Antibody designs against a Kiloniella DUF1737 domain-containing protein

A phenylalanine, set between a glycine and a proline just past an acidic loop, is the landmark of this site on the DUF1737 domain-containing protein from Kiloniella. The binder is an antibody Fv with heavy (HC) and light (LC) chains, each numbered sequentially rather than by an antibody scheme. All structures and outcomes here come from computation, and none from measurement.

Target sequence: MLDVNRITNSEKGSEFQMKKYELVLEHSREDLNDKVTSLLNEGWDVCGSLIINRDDEGFPYFYQPMIKRD

Starting design: VH: DVKLVESGGGLVKLGGSLKLSCAASGFTIDNKGLSWVRQTPEKRLELVATIGRYGSLTYHPDTMKGRFTISRDNAKNTLYLQMSSLKSEDTALYYCARRSYVGGILTIYWGQGTTLTVSS VL: DVVMTQTPLSLPVSLGDPASISCRSSQSLLDSNGDSWLHWYLQKPGQSPKLLIYKASTRASGVPDKFSGSGSGTDFTLKISRVEAEDQGVYFCSQDLDWPFTFGGGTKLEIK

Here is the predicted structure of the unmutated complex.
């Protein structure tokens, strides 16, 4: 009975360790490329589309969602 | 009416220092993004420095980094550019600028500019 | 930085003739909404630059419809249907998709 509960807790611990999320924010493609490339080389993957957005002064924001699965 | 008035330009020797001012009226500069843009004698325009609306983002080109400092005084409604270690290529007409992009409408406000001449 | 290349650098035009100015960017200026963040300015002698066209094709307030902008992505054109004396000055394109914002080298338009 106790061993079943320990197995269940082990599986929850494994799932807890498998996902990391990073929303990369930069103001130019050069800086975005550098940061995204660094994360790709550390085992991250892109997830979701690049978003280019503006504030009410027209200042650019580049967002790239990233995820790491172990 | 929104108005930007630059001042403080003049003749400065190589290696010297100068502080430019931009007095704003018709709006408060608090929480606004503001920029210095210069025009060389060849009429080329280039961004010199920007201070972000919350003061968190400042841009200087690599060739100007460490030599120029942008700042603001909200109580005086005035933007500044402190320049040091001036070089001949810093000779230019310096503009203060503000942008607004509300409701899909872009508006750019420019001052009349103030001239810096760097002599040897 | 995004490099903006403007042609021609000098544009002599006869009074009443059309004029055309080209601007190319080293990288796409499209945002996620399909807008191209390319703007055109006119600087008349002794004046500061004034916005003519923004987002490639939208005329700024008070700009006559003889000025039109076209293009998308990397290739852009400013057209003036009939050049008049008050149209003389230096025309600049600029981009503000990427920080830092950058400008083309300018086109000086003169009546010949």

Binder residues carry HC or LC, and all other residues belong to the target. Each design is built on the best design so far and compared with it.

The first design makes HC Asn31Glu/LC Asp96Asn. HC Asn31, in CDR-H1, has no steady contact, while LC Asp96, in CDR-L3, hydrogen bonds through its backbone to target Arg54. Provided both edits are present, the binder's hold is predicted to tighten, and both are kept. HC Glu31 only grazes Glu57 and LC Asn96 retains the backbone bond, so the contacts do not explain the gain.

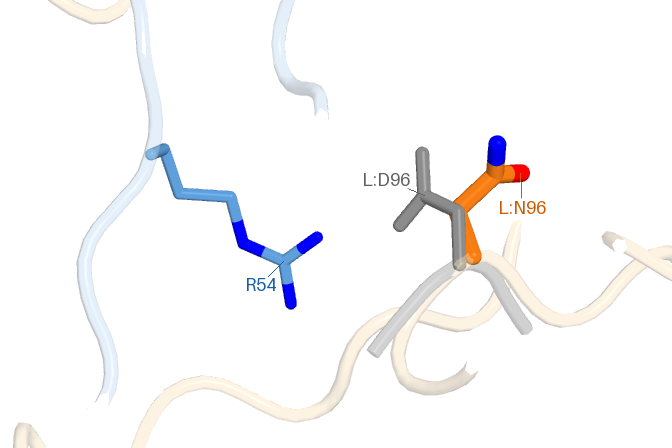
LC Asp96Asn beside target Arg54, with the old side chain gray, the new one orange and the target blue. In every panel, a dashed line is a polar contact in that particular model; the discussion ignores those that don't recur across predictions.

Next, LC Asn96Ser/Phe101Leu changes that Arg54 partner and the CDR-L3 ring resting on Pro60. In the presence of this pair, predicted binding appears greatly diminished. No reliable pose emerges. Losing the ring against proline may matter, but the edits cannot be separated.

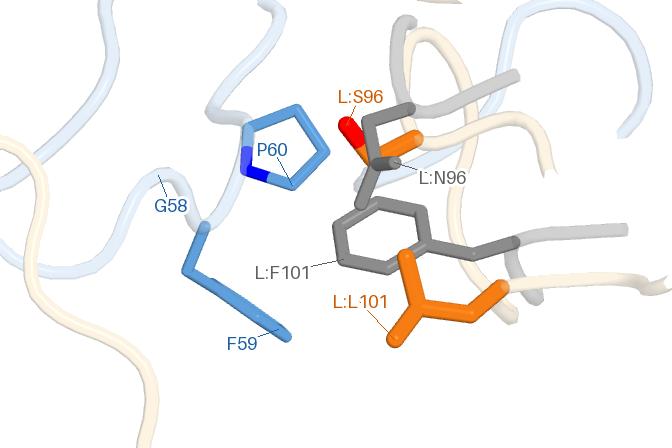
LC Asn96Ser/Phe101Leu with target Gly58, Phe59 and Pro60.

LC Trp99Leu replaces a CDR-L3 tryptophan that lies against His27 and Phe59 and shares a backbone hydrogen bond with His27. The result is likely on par with the best design so far and is not kept. Leucine preserves those contacts and also reaches Pro60, suggesting that a smaller hydrophobic side chain suffices.

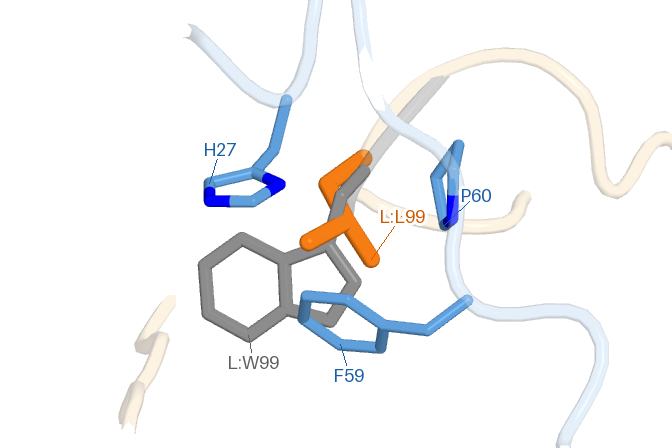
LC Trp99Leu with target His27, Phe59 and Pro60.

LC Leu97Trp enlarges a CDR-L3 residue that leans on Arg29 in the target's helix. With this edit, the computed affinity falls sharply. The model finds no dependable pose, perhaps because the indole cannot fit the loop as it stands.

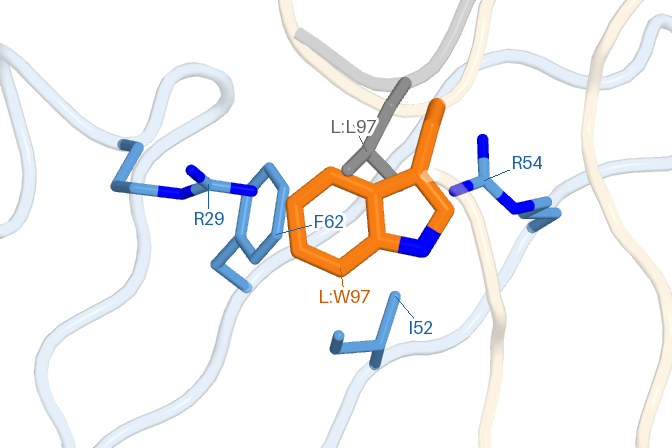
LC Leu97Trp with target Arg29, Ile52, Arg54 and Phe62.

The binder is then altered by HC Leu57Trp, at a CDR-H2 position touching His27 and Phe59. Its modelled grip is thereby loosened. Tryptophan touches the same residues, but LC Ser28 and LC Asp98 lose hydrogen bonds to Arg29. The added bulk may shift the binder at the light chain's expense.

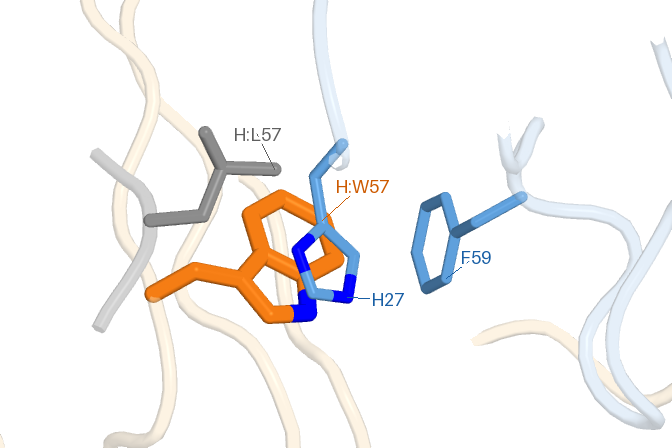
HC Leu57Trp with target His27 and Phe59, the old binder laid onto the new pose.

HC Leu57Trp/LC Trp99Leu combines two earlier edits, at positions that both touch His27 and Phe59. For this variant, binding is expected to increase, and it becomes the best design so far. HC Trp57 covers His27 and Phe59, while LC Leu99 meets His27 and Pro60 without its former backbone bond. Neither edit helps alone, so the patch probably has room for one tryptophan but is crowded by two.

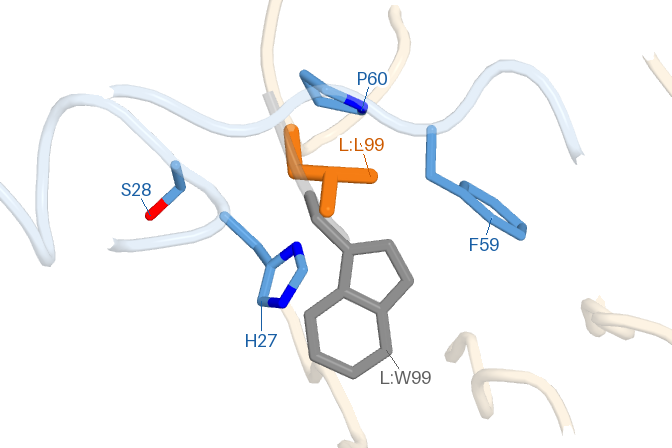
LC Trp99Leu with target His27, Ser28, Phe59 and Pro60.

In LC Asp98Asn/Phe101Asp, the old CDR-L3 aspartate bonds to the backbone of Arg29 and touches Arg29 and Phe62, and the old phenylalanine sits against Phe59 and Pro60. Provided both edits are present, the predicted hold loosens greatly. LC Asn98 keeps the aspartate's contacts, but LC Asp101 has no steady partner. A carboxylate facing a nonpolar patch is the likelier cause, though the charge lost near Arg29 may contribute.

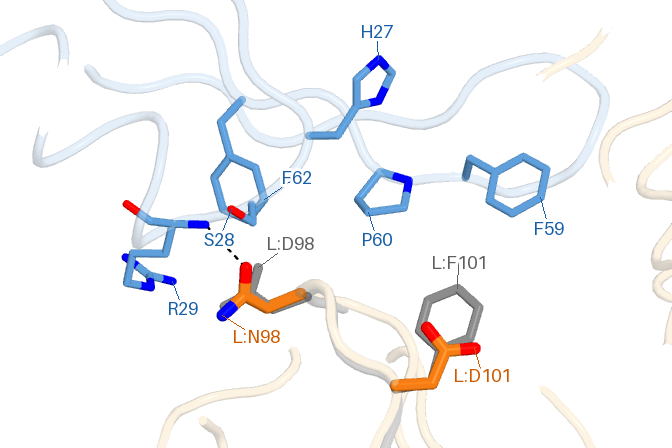
LC Asp98Asn/Phe101Asp with target His27, Arg29, Phe59, Pro60 and Phe62.

HC Arg53Thr/Trp57Ile edits CDR-H2, where the arginine forms a salt bridge with Asp56 and touches Glu57, and the tryptophan covers His27 and Phe59. In the presence of these edits, modelled binding appears diminished. HC Thr53 hydrogen bonds to Asp55 and still touches Glu57, but the bridge is gone, and HC Ile57 reaches only His27. Lost charge pairing and poorer cover of Phe59 are both plausible costs.

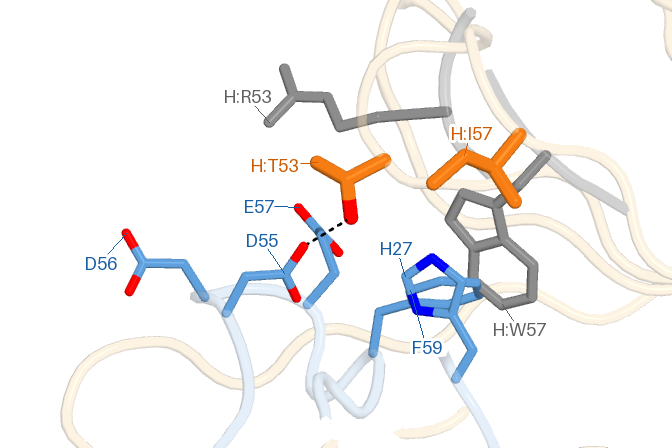
HC Arg53Thr/Trp57Ile with target His27, Asp55, Asp56, Glu57 and Phe59.

HC Trp57Gly/LC Leu99Gly removes the side chains that together contact His27, Phe59 and Pro60. This is likely a far poorer binder than the best design so far. No trustworthy pose remains, presumably because glycine offers this patch no packing and makes both loops more flexible.

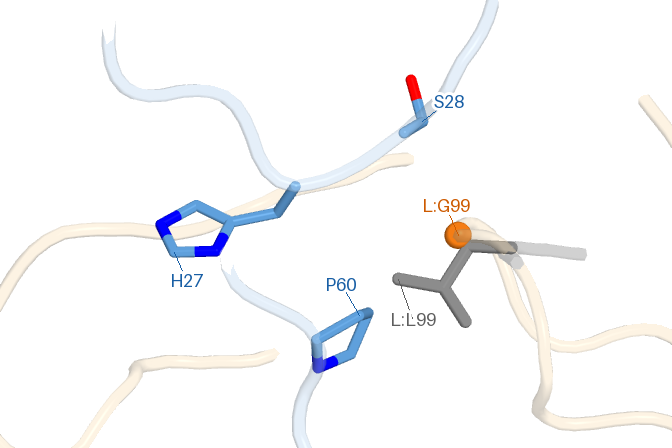
LC Leu99Gly with target His27, Ser28 and Pro60.

LC Ser32Phe/Phe101His changes a CDR-L1 serine that touches Ile51 and hydrogen bonds to the backbone of Ile52, along with the ring on Phe59 and Pro60. With these edits, the predicted affinity falls. LC Phe32 makes no lasting contact, and LC His101 keeps Phe59 but loses Pro60. The lost bonds to the target strand and the smaller, more polar ring could each be responsible.

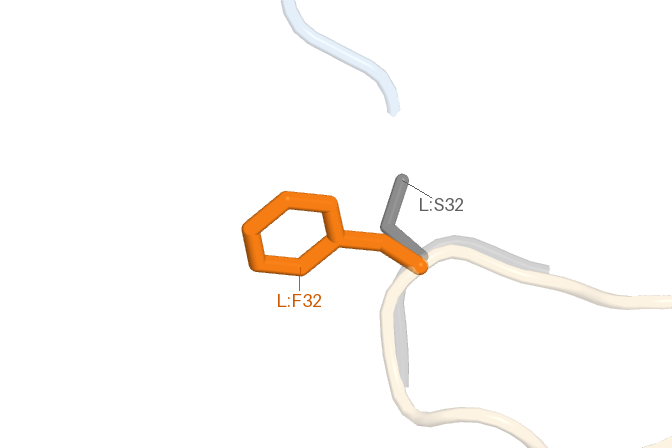
LC Ser32Phe, with the old binder laid onto the new pose and no target residue close enough to draw.

The binder is next altered by HC Ser35Ile/LC Trp37Gln. The CDR-H1 serine only brushes Phe59, and the framework tryptophan lies against Arg54 and Gly58. The computed grip stays about as it was, and the pair is set aside. HC Ile35 now presses on Phe59, while LC Gln37 hardly reaches Arg54. The CDR-L3 backbone bonds to Arg54 give way to a salt bridge from LC Asp31, so gains and losses may cancel.

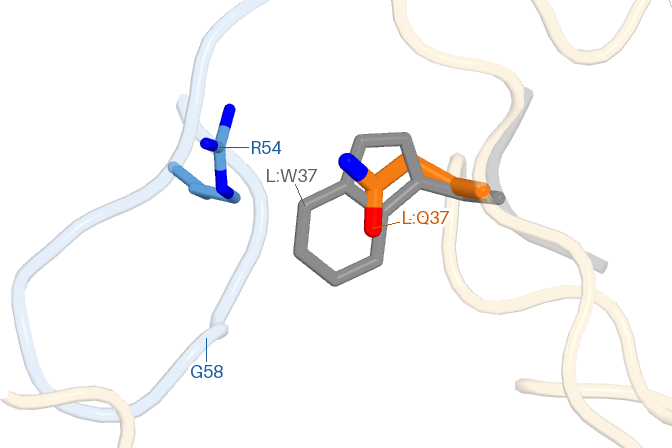
LC Trp37Gln with target Arg54 and Gly58.

HC Ser100Ala/LC Leu30Met changes a CDR-H3 serine that skims Asp56 and Glu57 and a CDR-L1 leucine that skims Ile52. For this variant, binding is expected to stay level, and neither edit is kept. Neither new residue has a steady contact, which suggests that both positions are peripheral.

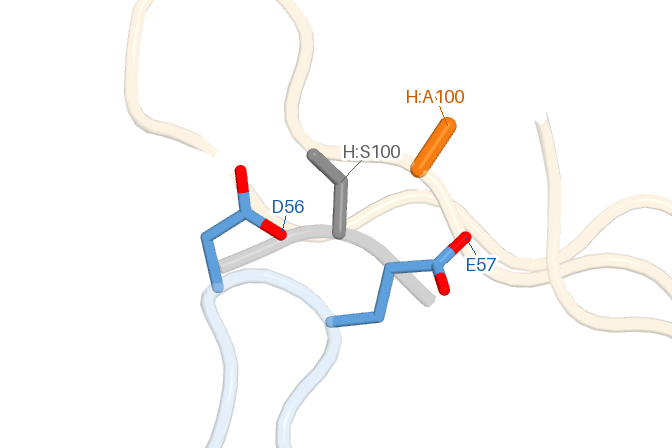
HC Ser100Ala with target Asp56 and Glu57.

In HC Tyr101Glu/LC Phe101His, the old CDR-H3 tyrosine lies across Arg54, Glu57 and Gly58 and shares a backbone bond with Asp56, while the old phenylalanine meets Phe59 and Pro60. Provided both edits are present, the hold is predicted to loosen greatly. HC Glu101 keeps only the backbone bond, and LC His101 again misses Pro60. Glutamate probably suits this acidic loop poorly, offering like charge in place of a broad ring.

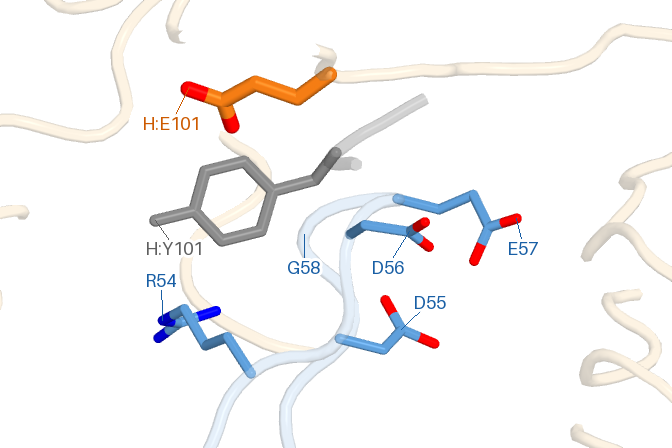
HC Tyr101Glu with target Arg54, Asp55, Asp56, Glu57 and Gly58.

HC Tyr101Lys/Val102Phe changes the same tyrosine and its neighbor, which is in faint contact with Asp56. In the presence of this pair, computed binding appears greatly diminished. HC Lys101 scarcely meets Asp56, and HC Phe102 finds no steady partner. Designs with either charge at HC position 101 fare badly, pointing to the ring's packing as what counts, although each carries a second edit.

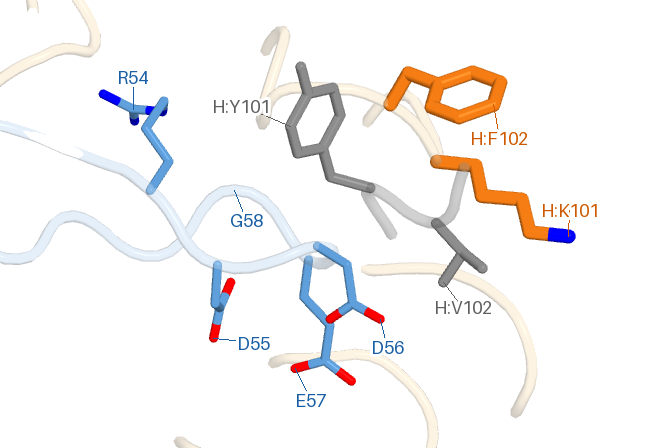
HC Tyr101Lys/Val102Phe with target Arg54, Asp55, Asp56, Glu57 and Gly58.

HC Arg99Gln replaces a CDR-H3 arginine that hydrogen bonds to the backbone of Glu57 and touches Glu57 and Phe59. This is likely a better binder than the best design so far, and it is carried forward. Glutamine keeps the hydrogen bond and the Phe59 contact, and HC Tyr59 gains contact with Ser28. The arginine forms no salt bridge, so a neutral donor may do its job without the cost of burying a charge.

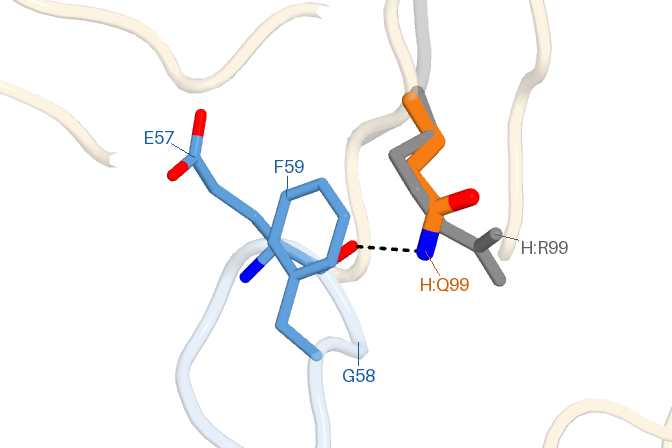
HC Arg99Gln with target Glu57, Gly58 and Phe59.

LC Asn96Gly/Leu97Trp changes adjacent residues whose backbones both bond to Arg54, with the leucine now also touching Ile52. With these edits, the predicted affinity rises, and both are kept. The backbone bonds survive, and LC Trp97 spreads over Arg29, Ile52, Arg54 and Phe62. Since this tryptophan fares badly beside LC Asn96, glycine may supply the room or flexibility it needs, though the edits adopted in between could also matter.

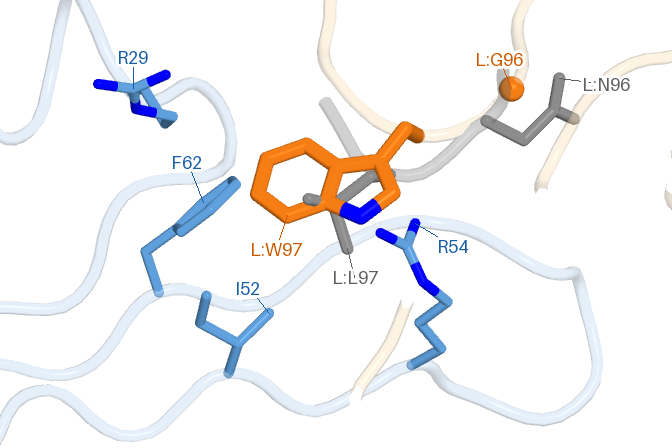
LC Asn96Gly/Leu97Trp with target Arg29, Ile52, Arg54 and Phe62.

The binder is further altered by LC Asp98Gln/Phe101Tyr, where the aspartate touches Arg29 and bonds to its backbone, and the phenylalanine rests on Phe59 and Pro60. Its modelled grip is left about the same, and the pair is not adopted. LC Gln98 keeps the backbone bond, adds a hydrogen bond to Glu30 and lies against Ser28 and Phe62. LC Tyr101 holds both of the old ring's contacts, so each replacement seems to preserve the essential job.

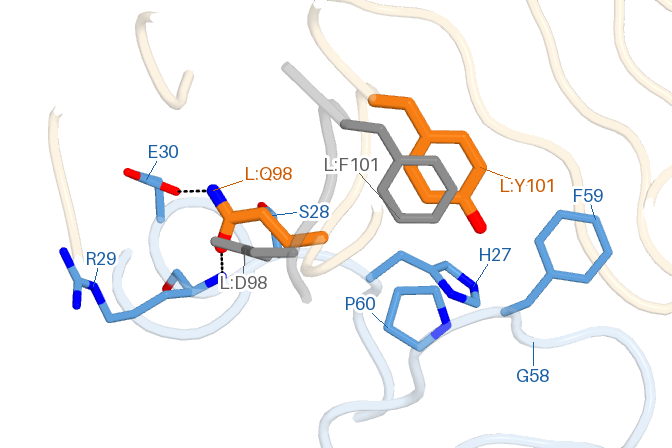
LC Asp98Gln/Phe101Tyr with target Ser28, Arg29, Glu30, Phe59 and Pro60.

The best design overall is the one that adds LC Asn96Gly/Leu97Trp. Relative to the start it carries HC Asn31Glu/Leu57Trp/Arg99Gln and LC Asp96Gly/Leu97Trp/Trp99Leu, and it is predicted to bind far better, with a confidently modelled interface.

Final design: VH: DVKLVESGGGLVKLGGSLKLSCAASGFTIDEKGLSWVRQTPEKRLELVATIGRYGSWTYHPDTMKGRFTISRDNAKNTLYLQMSSLKSEDTALYYCARQSYVGGILTIYWGQGTTLTVSS VL: DVVMTQTPLSLPVSLGDPASISCRSSQSLLDSNGDSWLHWYLQKPGQSPKLLIYKASTRASGVPDKFSGSGSGTDFTLKISRVEAEDQGVYFCSQGWDLPFTFGGGTKLEIK

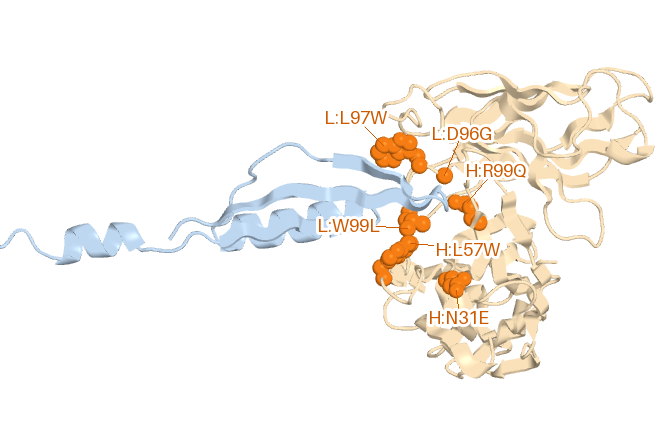
The whole final complex, with the target pale blue, the binder pale orange and the side chains that differ from the start as orange spheres.

The predictions favor well-fitted hydrophobic cover of target His27, Phe59 and Pro60: tryptophan at HC 57 paired with leucine at LC 99, and phenylalanine or tyrosine at LC 101. Along the acidic loop, they favor HC Arg53 for salt bridges to Asp56 and Glu57, the ring of HC Tyr101 over Glu57 and Gly58, and neutral HC Gln99 bonding to the backbone of Glu57. Between the target's helix and strands, they favor LC Trp97 with glycine before it, both bonding to Arg54 through their backbones, and a polar LC 98 that reaches the backbone of Arg29.

The computed results argue against tryptophan at both HC 57 and LC 99, glycine at both, a charged residue at HC 101, and leucine, histidine or aspartate at LC 101. Much of this evidence comes from paired edits. Large side chains are best judged together with their neighbors, since both tryptophans added to the final design lower predicted binding when first tried alone.